# Single-residue edits to a minibinder against a response regulator receiver domain

An exposed phenylalanine stands out on one helix of the target, a response regulator receiver domain-containing protein from Bacteroidota. Beside it runs a leucine-rich surface edged with charged residues.

Target sequence: MKRILIIEDDLLISSLVQFRLKKDGYETIVVKDGNEGIKAIDEENPDLIITDVMMPFRSGIEIIHHARQHKPDVPIIVLSSLGEEEEVVLEAFNLGVSDFIPKPFNPNELAIRVKRALR

Starting 69-residue minibinder: PSKAERREDAKEFVAALLAPQRVEAKETGATEGDFQRFLVRAKKFLKRLLPDFTMDEVSSIFDEVLAAQ

Predicted starting complex, target first:
């Protein structure tokens, strides 16, 4: 069973992601800030990370950096919003995130992208 | 899937969404007004996921879930 870490402070978004991914048989862990995110990356050994960059701008990139350094084989999907700084998006690409999904998103499309990233 | 199937799926989502809110309200002492504001946000959120549903149809999903609890 694959374990997916969801780092997202918006309850509606995190609940939708969790609901949709549980239907595909994934184990899901939701954390609501970057500090809990870093701790969960280290302690929960996720197979995939979904993170919001809308949390404090530096902490989103710090989460990606931490995961790339400590869990280099774990794919990362970023949930992005309108108004994201181009520099932050480019840095996430340079760190090798697997995908960007703009909010609002189709939960069925999110599920397809998760399945693909886990392959 | 049919509109009816998507409605049942949405109802399951709403049930999963609202159950933790009842537990959190007991633990934090959240007011009825706070819960109603959350419902407004949740209905708008669900409407965006179901653009072919009217707001009345979306609200009926919430009404059914709340009545069953």
């Amino acid at each position: 069973m694959k374990r997916i870490l969801i780092i997202e402070d918006d309850l509606l978004i995190s609940s939708l992601v969790q609901f949709r991914l549980k239907k595909d048989g994934y184990e899901t862990i939701v954390v609501k800030d970057g500090n809990e995110g870093i701790k969960a990356i280290d302690e929960e050994n996720p197979d995939l990370i979904i993170t919001d960059v809308m949390m404090p701008f530096r902490s989103g990139i710090e989460i990606i950096h931490h995961a790339r350094q400590h869990k280099p084989d774990v794919p990362i999907i970023v949930l992005s919003s309108l108004g994201e700084e181009e520099e932050v998006v480019l840095e996430a690409f340079n760190l090798g995130v697997s995908d960007f999904i703009p909010k609002p998103f189709n939960p069925n499309e999110l599920a397809i992208r998760v399945k693909r990233a886990l392959r | 899937p049919s509109k009816a199937e998507r409605r049942e799926d949405a109802k399951e989502f709403v049930a999963a969404l609202l159950a933790p809110q009842r537990v959190e309200a007991k633990e934090t002492g959240a007011t009825e007004g706070d819960f109603q504001r959350f419902l407004v946000r949740a209905k708008k959120f669900l409407k965006r996921l179901l653009p072919d549903f009217t707001m009345d149809e979306v609200s009926s999903i919430f009404d059914e879930v709340l009545a069953a609890q």

All structures were computed rather than measured, and each effect on binding was inferred from a model's assessment of the predicted interface.

At the start, binder helix 1 lay along target Leu12, Ser15, Leu16, Phe19 and Lys23, while helix 2 met target Leu11, Leu12, Ile13 and Leu16. Each variant was made from, and compared with, the best design so far, called the working design.

## A16F

The modelled interface improved with A16F in binder helix 1. The alanine had only grazed target Phe19, whereas the phenylalanine lay against target Ser15, Gln18 and Phe19. The larger side chain probably covered surface that a methyl group could not reach and gave the target's ring an aromatic partner. This edit was carried forward.

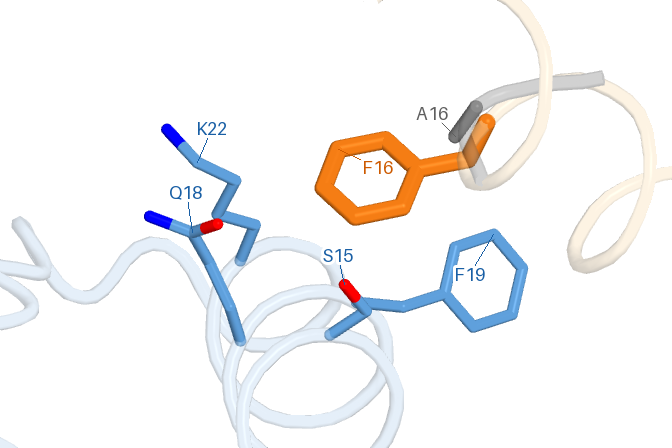
A16F beside target Ser15, Gln18, Phe19 and Lys22, with the old side chain gray, the new one orange and target residues blue. Each close-up shows one of several predicted models, with close polar atoms joined by dashes; the discussion ignores those that don't recur across predictions.

## F13W

F13W, also in helix 1, was predicted to be neutral. Binder Phe13 had contacted target Ser15, Leu16 and Phe19; tryptophan kept the latter pair and hydrogen-bonded to Ser15. Binder Glu12 also gained a salt bridge to target Lys23. These polar interactions may have only repaid the cost of displacing water, and Phe13 was retained.

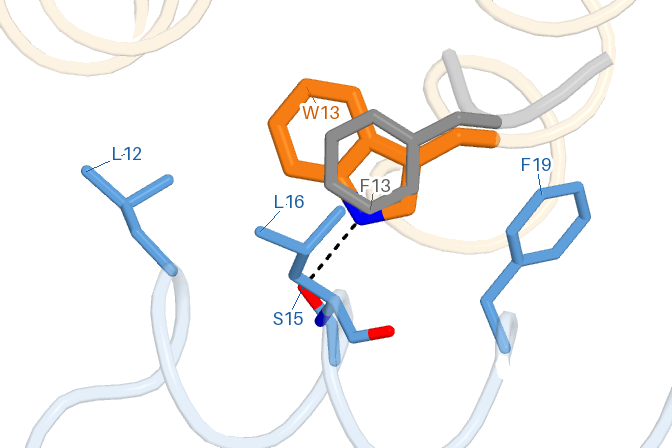
F13W with target Leu12, Ser15, Leu16 and Phe19.

## F16N

Predicted affinity fell with F16N. The binder's ring had spanned target Ser15, Gln18 and Phe19, but the small, polar asparagine scarcely reached Phe19. A new salt bridge between binder Glu12 and target Lys23 did not compensate, which suggested that nonpolar coverage mattered more here.

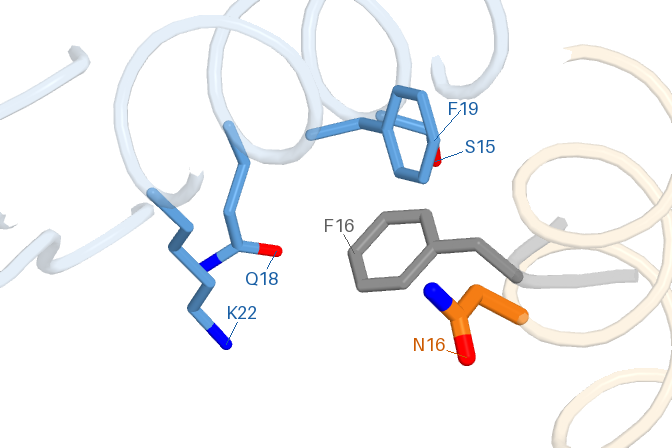
F16N with target Ser15, Gln18, Phe19 and Lys22.

## F45I

With F45I in binder helix 2, the modelled interface deteriorated sharply. Phenylalanine had rested on target Leu12, Ile13 and Leu16, while isoleucine reached only Leu12. New contacts of binder Ala42 with target Leu12, and binder Leu49 with target Pro107, did not rescue it. Although hydrophobic, the shorter, branched side chain apparently could not fill the ring's place.

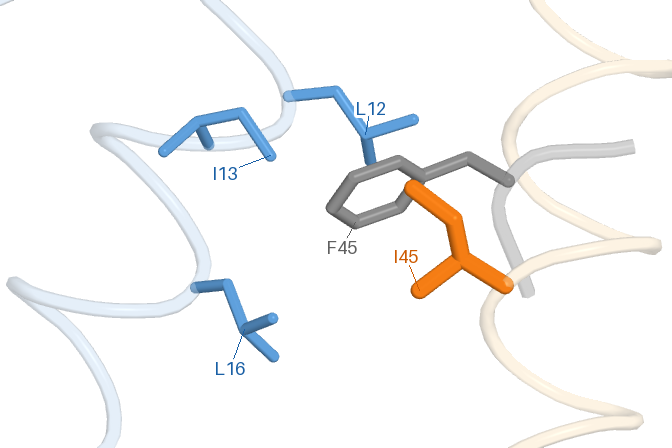
F45I with target Leu12, Ile13 and Leu16.

## M55W

M55W in binder helix 3 left predicted affinity essentially unchanged. Neither methionine nor tryptophan made a consistent contact with the target, so the added aromatic surface presumably had nothing to engage. The working design kept Met55.

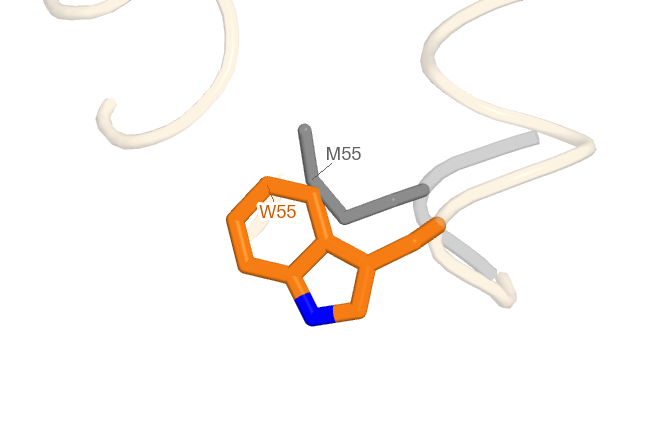
M55W, with no target residue near enough to be drawn.

## L17Y

L17Y in helix 1 was predicted to be deleterious. Binder Leu17 had sat against target Leu12; tyrosine instead met target Ser15, Gln18 and Phe19, and binder Phe16 lost those same contacts. Binder Leu18 picked up target Leu12, and binder Asp9 reached target Phe19. The tyrosine seemed to displace its neighbor from a surface that was already well covered.

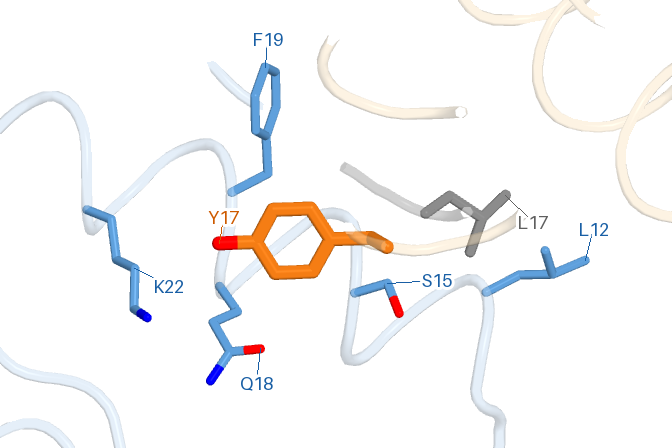
L17Y with target Leu12, Ser15, Gln18, Phe19 and Lys22.

## E12F

The modelled interface held steady with E12F in helix 1. Both the binder's glutamate and its replacement leaned on target Phe19, and the ring found no further partner. With binder Phe13 and Phe16 already around that residue, another aromatic group may have had little left to cover. The edit was not adopted.

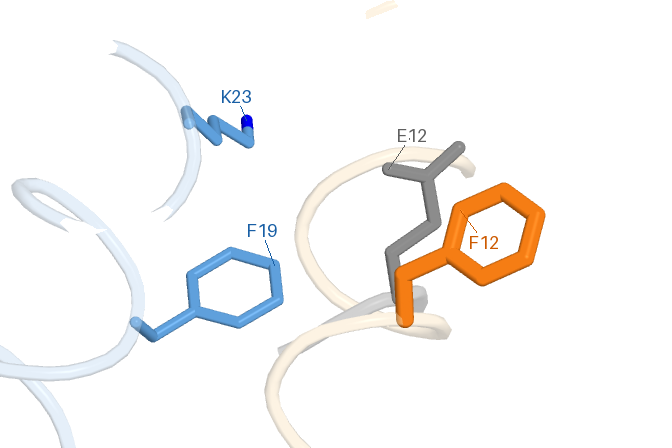
E12F with target Phe19 and Lys23.

## L17K

Predicted affinity fell steeply with L17K. Binder Leu17 had made a hydrophobic contact with target Leu12, but the lysine variant could not be placed reliably on the target, leaving its contacts unknown. A plausible cause was the cost of burying a charge against a leucine-rich surface.

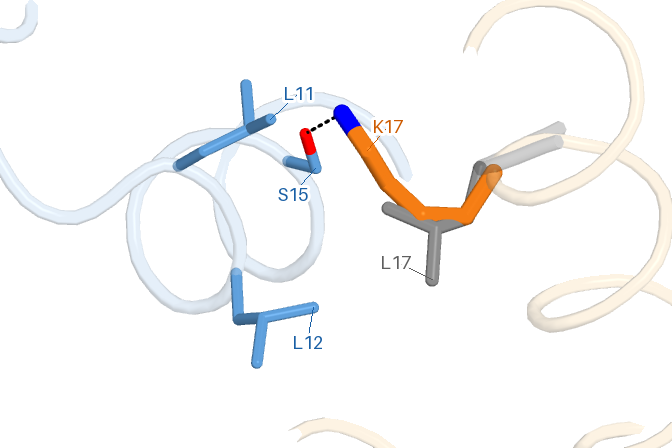
L17K with target Leu11, Leu12 and Ser15.

## Q21Y

Q21Y, farther along binder helix 1, was predicted to be beneficial. Glutamine had only brushed target Leu11, whereas tyrosine settled against it. Binder Leu17 and Pro20 also gained contact with that leucine, and binder Asp9 with target Phe19. The ring probably helped close a nonpolar cluster around target Leu11. The working design became A16F+Q21Y.

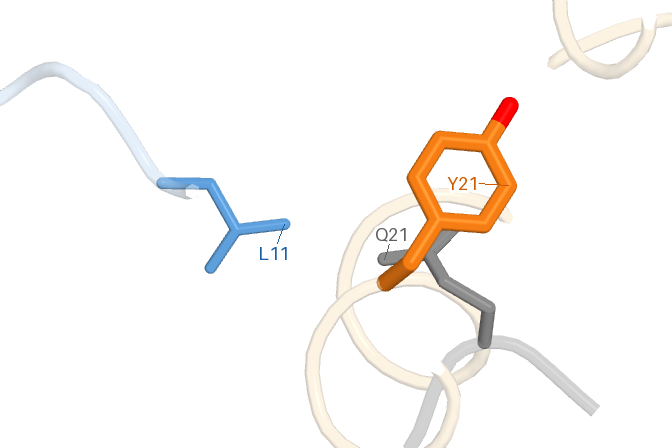
Q21Y with target Leu11.

## F38L

The modelled interface deteriorated when F38L was introduced into helix 2. Binder Phe38 had bridged target Leu11 and Leu12, but leucine held only Leu11. Binder Asp9 and Pro20 lost contact with target Phe19 and Leu11, respectively, and the working design's salt bridge from binder Glu24 to target Lys32 disappeared. The smaller side chain may therefore have altered how helix 1 was seated as well.

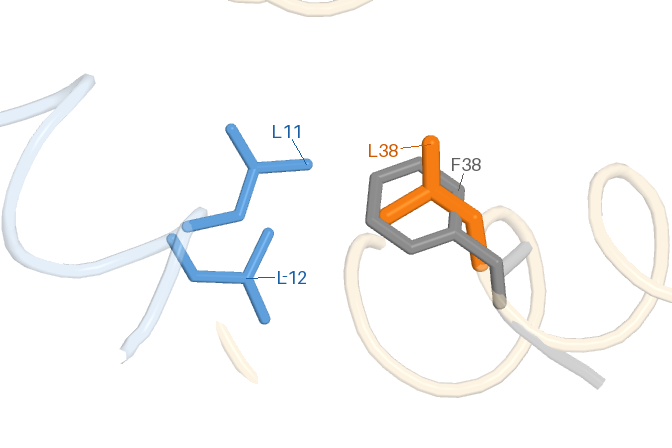
F38L with target Leu11 and Leu12.

## D9E

D9E in helix 1 made no appreciable difference to predicted affinity. Like binder Asp9, glutamate touched target Phe19 and formed a salt bridge with target Lys23; its longer chain also lay alongside that lysine. Either acid appeared to suit this charged edge, and Asp9 stayed.

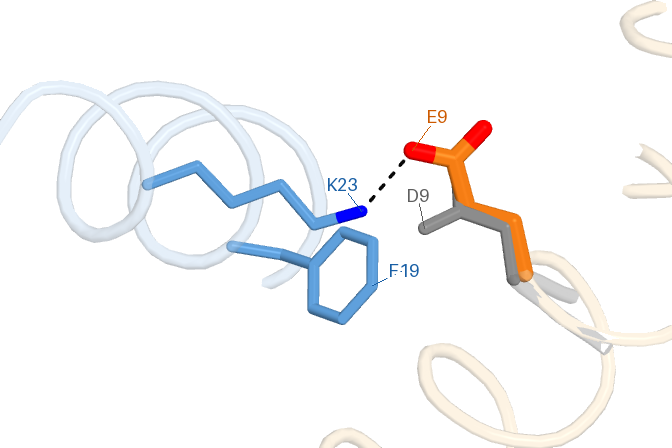
D9E with target Phe19 and Lys23.

## F45Y

The helix 2 edit F45Y was predicted to be neutral. Tyrosine preserved the ring's contacts with target Leu12, Ile13 and Leu16, reached target Pro104 and hydrogen-bonded to the backbone of target Phe105. However, binder Phe38 lost target Leu11 and Leu12, and binder Leu49 exchanged target Leu16 for Asn106. Gains and losses may have cancelled. Phe45 was kept, though the contrast with F45I suggested that either ring could serve.

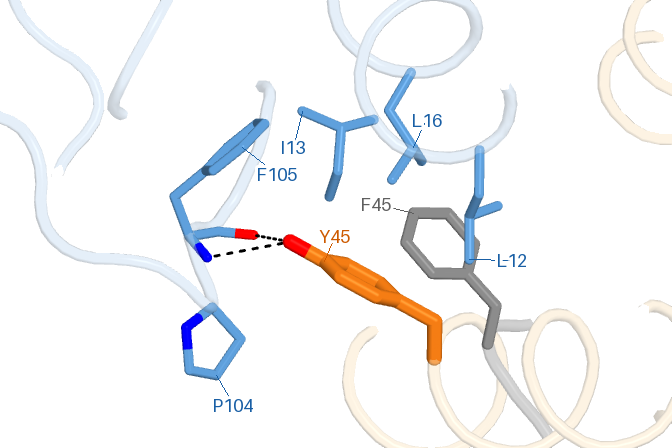
F45Y with target Leu12, Ile13, Leu16, Pro104 and Phe105.

## F16D

F16D was predicted to be strongly deleterious. In the working design, binder Phe16 now contacted target Lys22 as well as Ser15, Gln18 and Phe19. The aspartate variant gave no dependable binding arrangement, so its contacts could not be read. It removed the ring, as asparagine had, and probably added a penalty for placing a charge beside target Phe19, despite the nearby lysine.

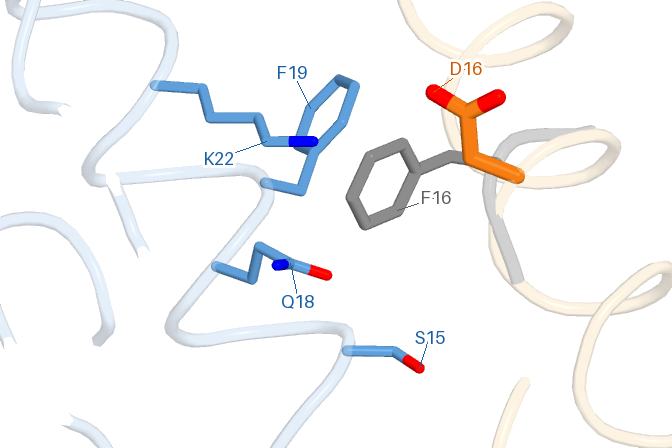
F16D with target Ser15, Gln18, Phe19 and Lys22.

## R41N

Predicted affinity stayed about level with R41N in helix 2. Binder Arg41 had formed a salt bridge with target Asp10 and lain against target Leu12, while asparagine kept only a marginal contact with Leu12. The contacts did not explain why this loss was tolerated. Arg41 remained in the working design.

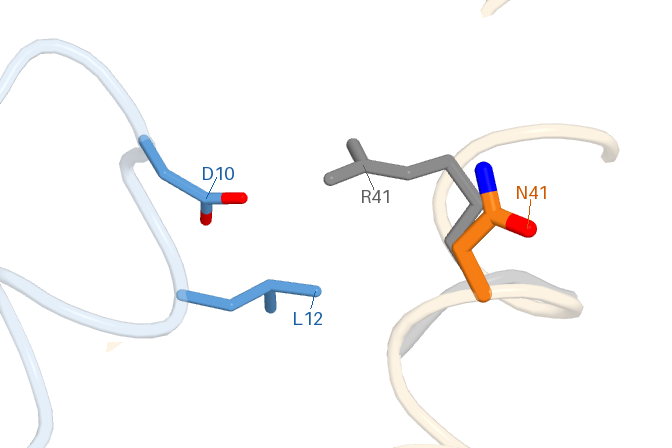
R41N with target Asp10 and Leu12.

## E12Q

With E12Q, the modelled interface neither improved nor deteriorated. Glutamine rested against target Phe19 as binder Glu12 had. Because this edit removed the charge while preserving size, the charge appeared dispensable. The edit was not carried forward.

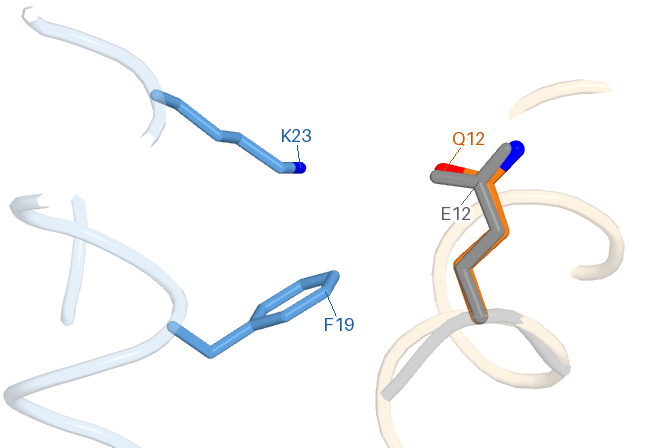
E12Q with target Phe19 and Lys23.

## E12M

E12M was predicted to be neutral. The flexible, nonpolar methionine maintained the contact that binder Glu12 had made with target Phe19. Acidic, amide, aromatic and thioether side chains thus fared alike, as might be expected at a partly exposed rim position. Glu12 was retained.

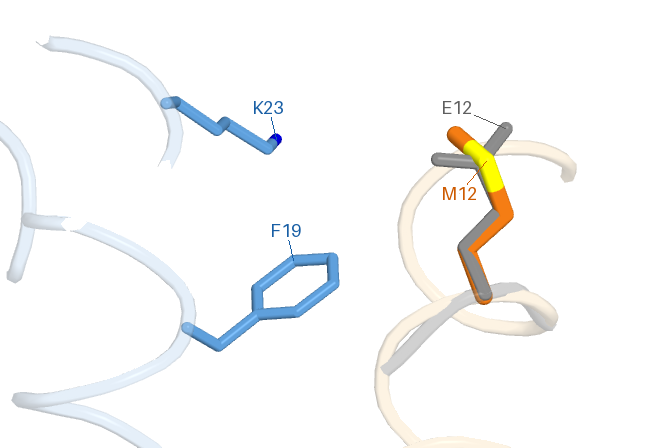
E12M with target Phe19 and Lys23.

## A16F+Q21Y

The best design overall was A16F+Q21Y. Its modelled interface was greatly improved over the starting one and was predicted with confidence.

Final sequence: PSKAERREDAKEFVAFLLAPYRVEAKETGATEGDFQRFLVRAKKFLKRLLPDFTMDEVSSIFDEVLAAQ

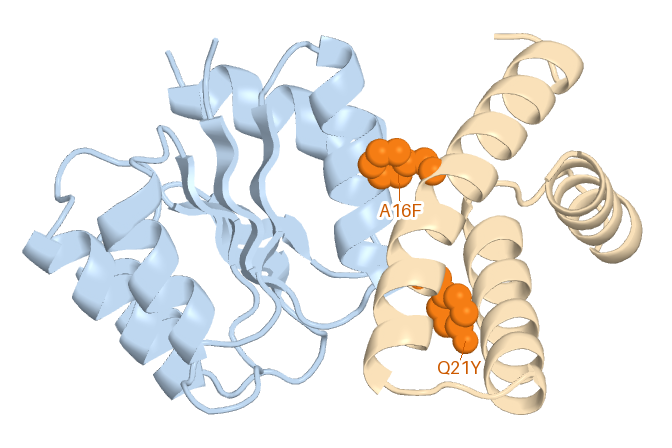
The whole final complex, with the target pale blue, the binder pale orange and the A16F+Q21Y side chains as orange spheres.

The predictions favored broad hydrophobic coverage of the target helix from Leu11 to Phe19. On binder helix 1, this meant aromatic rings at positions 13 and 16 around target Ser15 and Phe19, leucine at 17 against target Leu11 and Leu12, and tyrosine at 21 over target Leu11. On binder helix 2, it meant phenylalanine at 38 across target Leu11 and Leu12, and phenylalanine or tyrosine at 45 over target Leu12, Ile13 and Leu16.

The edges were more permissive. Binder position 9 accepted either acid opposite target Lys23, positions 12 and 41 tolerated the replacements tried, and variants with added hydrogen bonds brought no net predicted gain. The predictions disfavored smaller aliphatic residues at binder positions 38 and 45, small polar or acidic residues at 16, and either a positive charge or a ring that competed with its neighbor at 17.